# Sequence changes in a minibinder for the Obg domain

The target is the Obg domain of the GTPase Obg from Legionella pneumophila.

Target sequence: MKFVDEALIKVEAGKGGNGCLSFRREKFIPRGGPDGGDGGDGGSIYFEASSDLNTLIDFRYTRQYKAENGQSGMGGNCTGKKGEDLTIKVPVGTMVYDADTGELLADISQPGVPMLIAQGGFHGLGNTRYKSSVNRSPRQTTPGSPGESRNLRLELRVL

Starting binder sequence: ERFRVKMVQETEEARRLKEKLSRMTLDEAFDEAMRLFLEGRVLKFSLRQDNDTGLYILTIELVQ

All structures and binding outcomes here are computer predictions, and none has been measured at the bench.

## The binder's second helix

The first variant is L38Y, at a helix position where leucine only grazes the target's Arg25 and Arg31. Predicted binding stays about level, and the parent sequence is kept. The tyrosine lies against Arg31 and hydrogen-bonds to the target's Ser137, but these contacts bring no evident advantage.

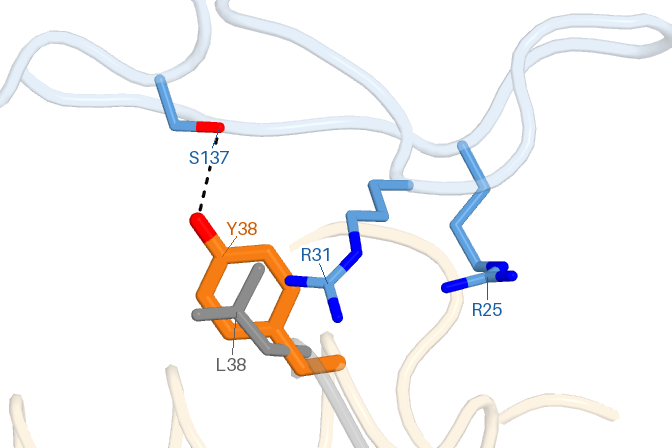
L38Y near target Arg25, Arg31 and Ser137, with the old side chain in gray, the new one in orange and target residues in blue. Here and below, any dashes link polar atoms that lie close in one sampled model; only those that persist from model to model count as bonds in the text.

M34I replaces a methionine that rests on the target's Phe23. The result is a large predicted loss, and the change is dropped. The model cannot place this variant reliably, so there are no contacts to interpret. Possibly the flexible methionine fits against the ring in a way that stiffer, β-branched isoleucine cannot.

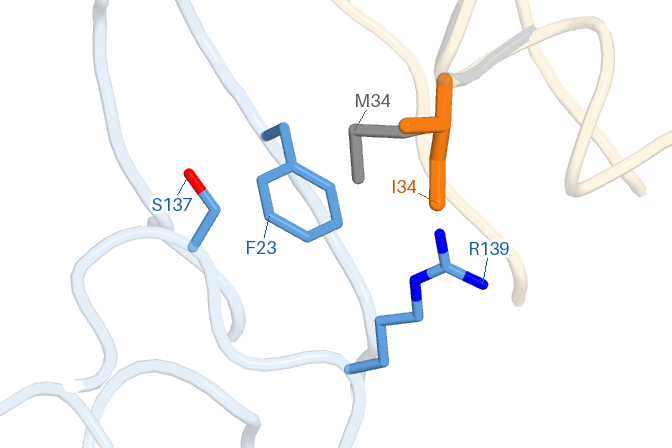
M34I with target Phe23, Ser137 and Arg139.

F30W enlarges a ring that touches the target's Leu21, Phe23 and Arg139. By the model, this variant is less likely to bind, so Phe30 stays. Tryptophan reaches the same partners, which leaves the loss unexplained, though its bulk may fit less comfortably.

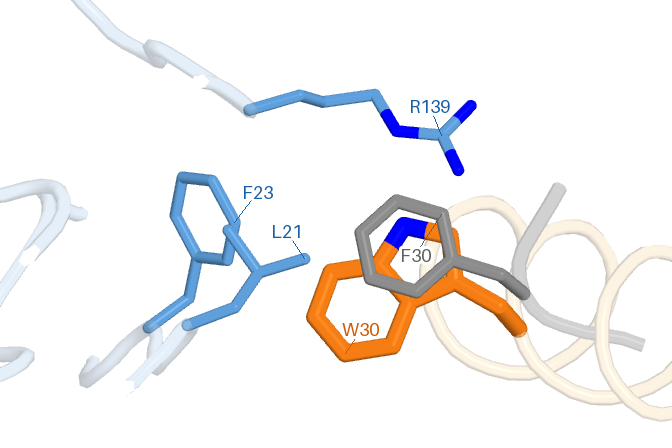
F30W beside target Leu21, Phe23 and Arg139.

F37H alters a residue that lies along the target's Phe23, Arg24 and Arg25 and has a backbone hydrogen bond to Arg25. The modelled interaction gets weaker, and the change is set aside. No dependable binding geometry emerges. Histidine may be too polar for a site beside Phe23 and the aliphatic stems of the arginines.

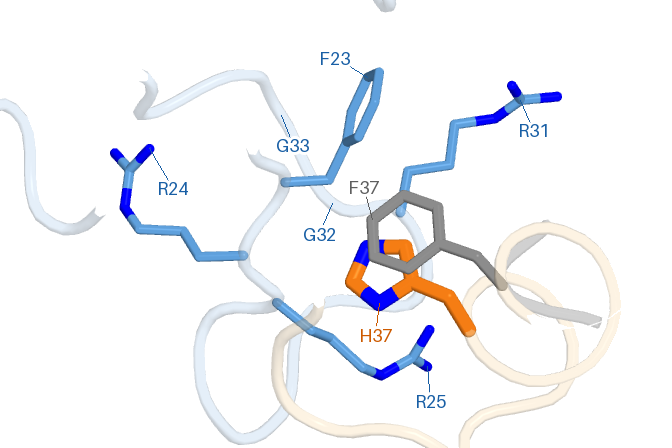
F37H with target Phe23, Arg24, Arg25 and Arg31.

F30N+F37Y+R48Q+Q49L changes both of those helix phenylalanines along with the binder's second strand. There, Arg48 touches the target's Ser72 and hydrogen-bonds to the Gly73 backbone, while Gln49 bonds to Asn18 and, through its backbone, to Ser72. The prediction hardly moves, and the parent sequence stands.

Asn30 makes only glancing contact, whereas Tyr37 keeps the old ring's neighbors and bonds to the backbone of target Arg24 and Gly33. Gln48 retains the Gly73 bond and meets Met74, and Leu49 leans on Asn18 with its Ser72 bond intact. Gains and losses may be cancelling.

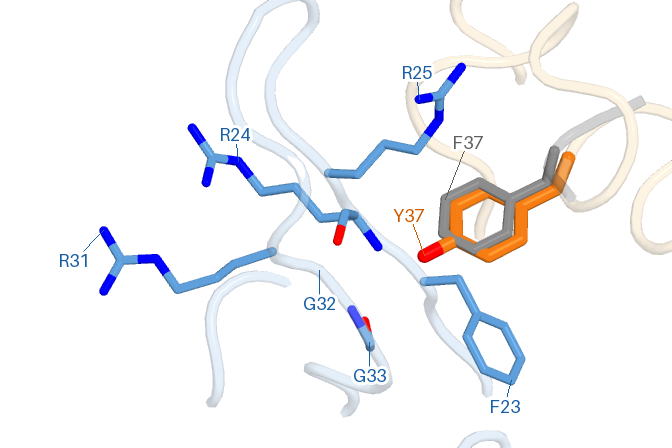
F37Y among target Phe23, Arg24, Arg25 and Gly33.

## The second strand and its flanks

F45V shrinks a strand residue that pairs backbone to backbone with the target's Phe23 and also presses its ring against it. This is a large predicted gain, and the variant becomes the parent sequence.

Val45 keeps the backbone pairing but gives up the side-chain contact. Elsewhere, binder Asn51 gains a bond to the backbone of target Gly16, and binder Lys44 eases away from Arg24. Valine favors β-strands, and its smaller size may let the two strands settle together with less crowding.

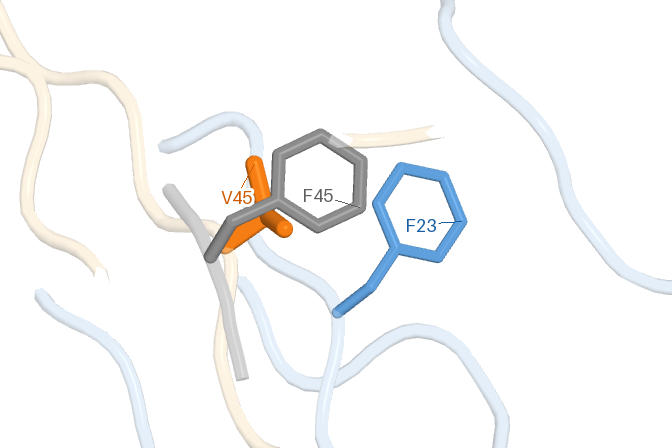
F45V next to target Phe23.

Next comes F30M+L47Y+R48D+Q49N. In the parent sequence, Phe30 touches the target's Leu21 and Arg139, Leu47 pairs with and rests against Leu21, Arg48 meets Met74, and Gln49 bonds to Asn18 and Ser72. The variant is expected to be a much weaker binder and is discarded.

Met30 and Tyr47 preserve the old contacts, but Asp48 only brushes target Cys20 and Gly73, and Asn49 loses the Ser72 bond. The binder's following loop also loses bonds to target Gly16 and Asn69. This end of the interface may have loosened, though no single change can be blamed.

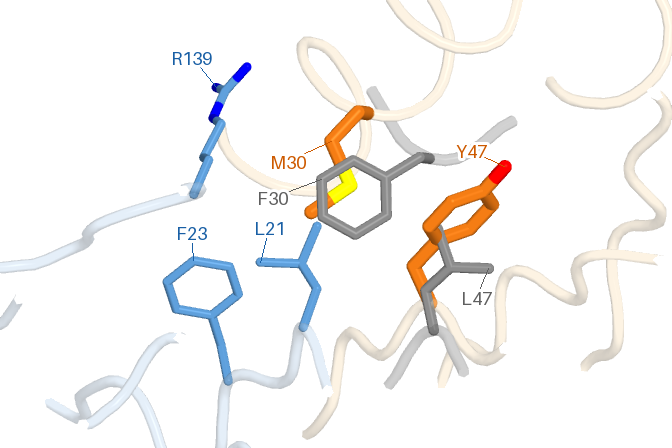
F30M and L47Y with target Leu21, Phe23 and Arg139.

N51T lies in that loop, where asparagine hydrogen-bonds to the backbone of the target's Gly16 and Gly70. It is computed to be favorable and joins F45V in the parent sequence. Threonine keeps the Gly70 bond, trades Gly16 for the Ser72 backbone, and nestles against Lys15 and Asn69. Binder Arg48 also gains a bond to Ser72. Having both a hydroxyl and a methyl group probably lets threonine bond and fill space at once.

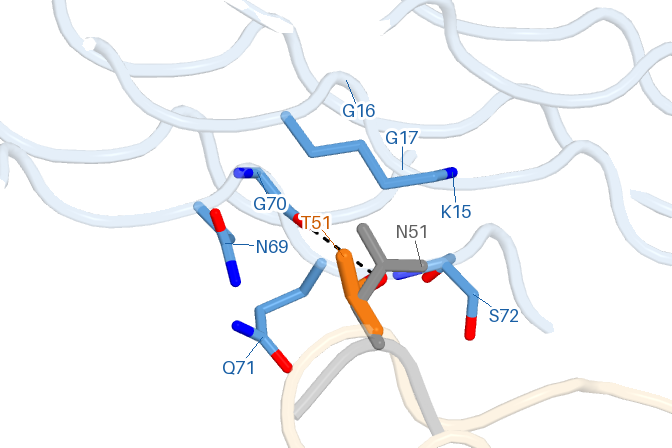
N51T among target Lys15, Gly16, Asn69, Gly70 and Ser72.

L43E puts an acid at the start of the strand, where leucine pairs with the backbone of target Arg25 and lies against that residue. Binding is predicted to be much the same, so the change is not adopted. Glutamate keeps both interactions without forming a salt bridge, while binder Arg48 loses its hold on target Ser72 through Met74. The backbone pairing may matter more here than the side chain.

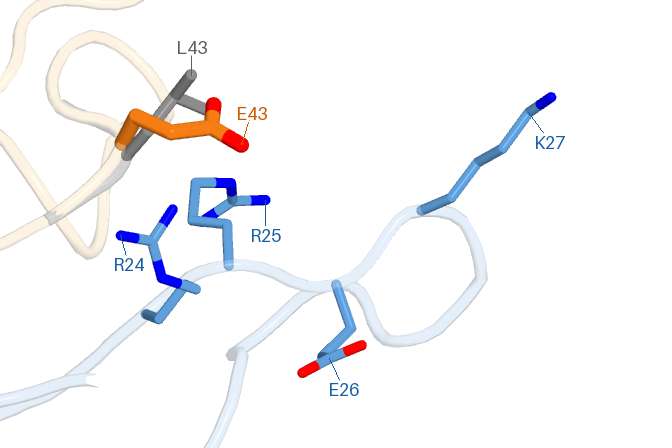
L43E with target Arg24, Arg25, Glu26 and Lys27.

L38Y returns on the current parent sequence, whose Leu38 just skims target Arg25. The model again finds no real difference, and leucine remains. The tyrosine only approaches target Arg25 and Ser137, and a new backbone bond from binder Gln64 to target Lys27 brings no apparent benefit.

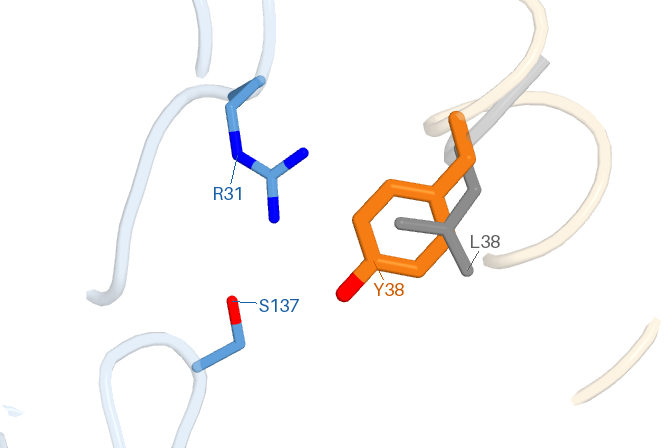
L38Y near target Arg31 and Ser137.

D50K reverses the charge of a strand residue that has no persistent contact with the target. The change is computed to be neutral and is left out. Lysine finds no partner either, which probably explains the indifference, although binder Gln49 and Thr51 lose bonds to target Ser72.

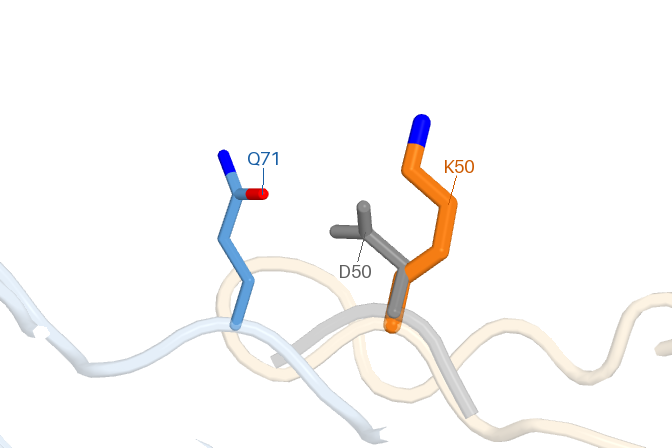
D50K near target Gln71.

## The helix and strand around the target's arginines

M34T+F37D+G40W+L43Y spans the turn from helix to strand. Binder Met34 contacts the target's Phe23 and Arg139, Phe37 covers Phe23 through Arg25, Gly40 grazes Arg25, and Leu43 pairs with Arg25. By the model, the variant is far less likely to bind, and it goes no further.

Its position on the target is too uncertain to read contacts from. Removing nonpolar cover from Phe23 would fit the earlier M34I and F37H results, but replacing the loop glycine could also disturb the turn.

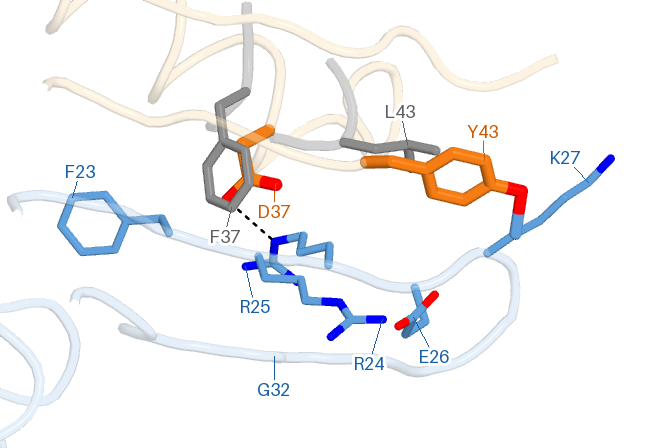
L43Y and F37D with target Phe23, Arg24, Arg25 and Lys27.

G40Q+L43V+K44D+S46I changes binder Gly40 and Leu43 again. It also replaces Lys44, which lightly touches target Phe23 and Arg24, and Ser46, which contacts and hydrogen-bonds to target Ser22. The modelled interaction gets much weaker, so the parent sequence is retained.

Gln40 stays peripheral, Val43 keeps only the backbone pairing, and Ile46 touches Ser22 without the hydrogen bond. Asp44 forms a salt bridge with Arg24 but sits near the target's negatively charged Asp35. The lost bond, the altered turn or the repulsion could each contribute.

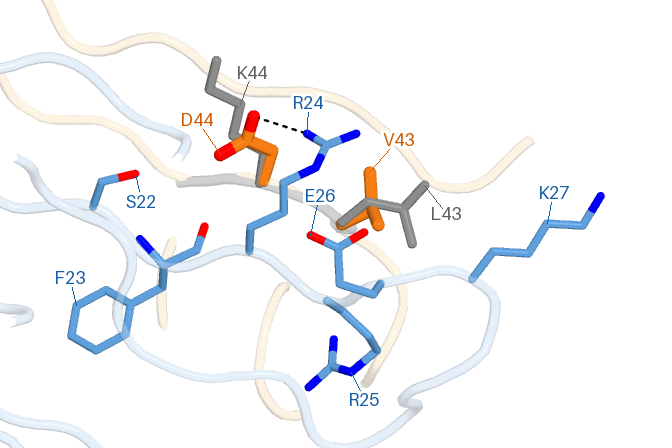
L43V and K44D with target Ser22, Phe23, Arg24 and Arg25.

F37L+L38Y+L43Q+K44Q works on the same region, where binder Phe37 covers target Phe23 through Arg25, Leu43 pairs with Arg25, and Leu38 and Lys44 make only faint contact. The variant is expected to be a stronger binder, and all four changes enter the parent sequence.

Leu37 still covers Phe23 and Arg24, and Gln43 keeps the backbone pairing. Tyr38 now lies against target Arg31 and hydrogen-bonds to it and to Arg139, while Gln44 bonds to target Asp35. Binder Phe30 shifts from Arg139 toward Phe23, and binder Asp31 loses its salt bridge to Arg139. L38Y alone was neutral in the predictions, so the smaller Leu37 may help position the tyrosine, but the credit belongs to the set.

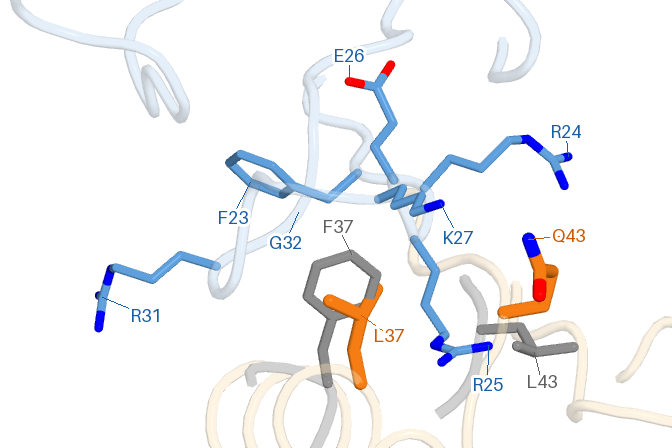
F37L and L43Q with target Phe23, Arg24, Arg25 and Arg31.

D31N removes the charge from a helix residue now only loosely touching target Arg139. There is neither a predicted gain nor a loss, and Asp31 stays. Asparagine hydrogen-bonds to Arg139, suggesting that a charge is not required at this spot.

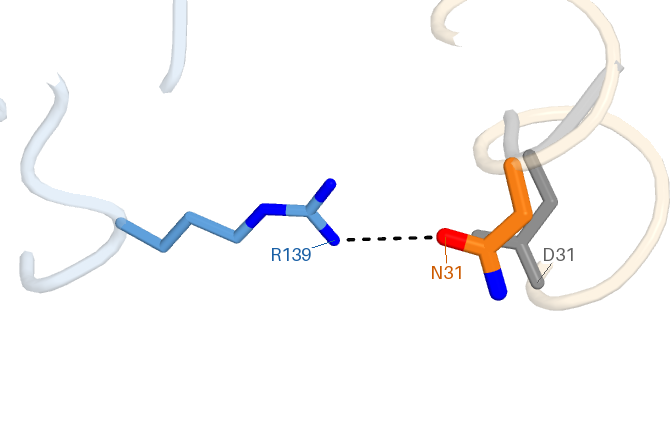
D31N beside target Arg139.

Q43E adds a charge to the residue paired with the backbone of target Arg25. The modelled interaction holds steady, and Gln43 is kept. Glutamate preserves the pairing and forms salt bridges with Arg24 and Arg25, and binder Asp31 regains its bridge to Arg139. However, binder Tyr38 leaves target Arg31 and Arg139 for Pro30, which may offset the new attractions.

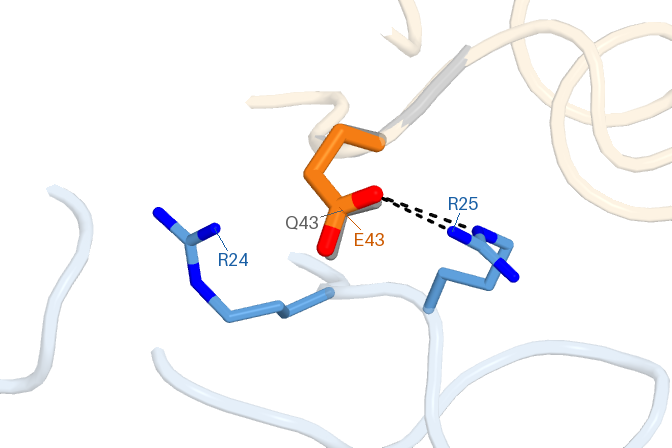
Q43E with target Arg24 and Arg25.

Q44E replaces the glutamine that hydrogen-bonds to target Asp35. The variant is about as likely to bind, by the model, and is not carried forward. Glutamate lies against target Arg24 and bonds to the Gly76 backbone, perhaps compensating for its like charge near Asp35. A nearby acid alone therefore seems insufficient to explain the loss in the K44D variant.

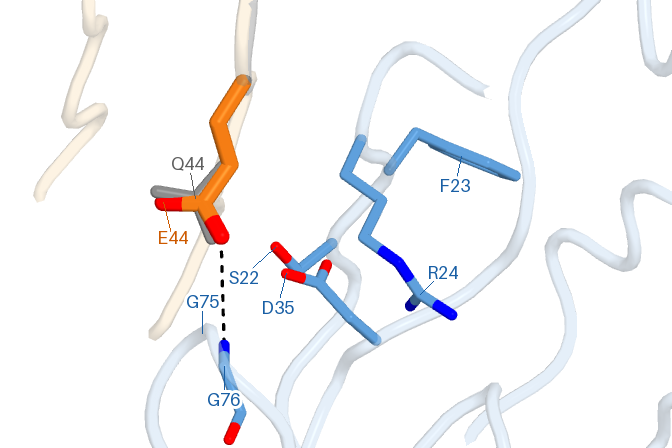
Q44E with target Arg24, Asp35 and Gly76.

## What the predictions favor

The best design carries F37L+L38Y+L43Q+K44Q+F45V+N51T. It has a confidently modelled interface and is expected to be a much stronger binder than the start.

Final binder sequence: ERFRVKMVQETEEARRLKEKLSRMTLDEAFDEAMRLLYEGRVQQVSLRQDTDTGLYILTIELVQ

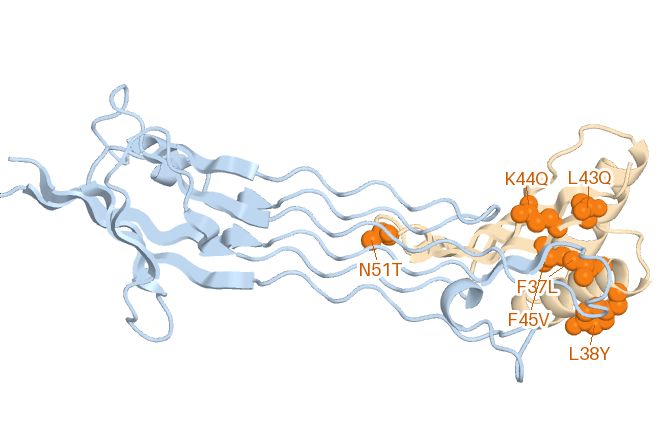
The whole final complex, with the target in pale blue, the binder in pale orange and side chains that differ from the start as orange spheres.

The predictions favor a binder strand that pairs with the target's Leu21, Phe23 and Arg25 through the backbones of positions 47, 45 and 43. Compact valine at 45 is the clearest single improvement. Position 43 accepts leucine, glutamine or glutamate. Polar side chains line the rest of the strand, with binder Gln44, Ser46, Arg48 and Gln49 bonding to target Asp35, Ser22, Ser72 and Asn18, respectively, although 44, 48 and 49 tolerate some alternatives. In the loop, small, polar Thr51 suits the target's Lys15, Asn69 and Gly70.

On the helix, the model favors nonpolar cover for the target's Phe23, supplied by Phe30, Met34 and Leu37, with Tyr38 reaching the target's Arg31 and Arg139 in this combination. It argues against isoleucine at 34, histidine at 37 and tryptophan at 30. Replacing Gly40 also calls for caution, though it was tried only alongside other changes. Adding acids to chase the target's arginines brings no predicted gain, even when salt bridges form.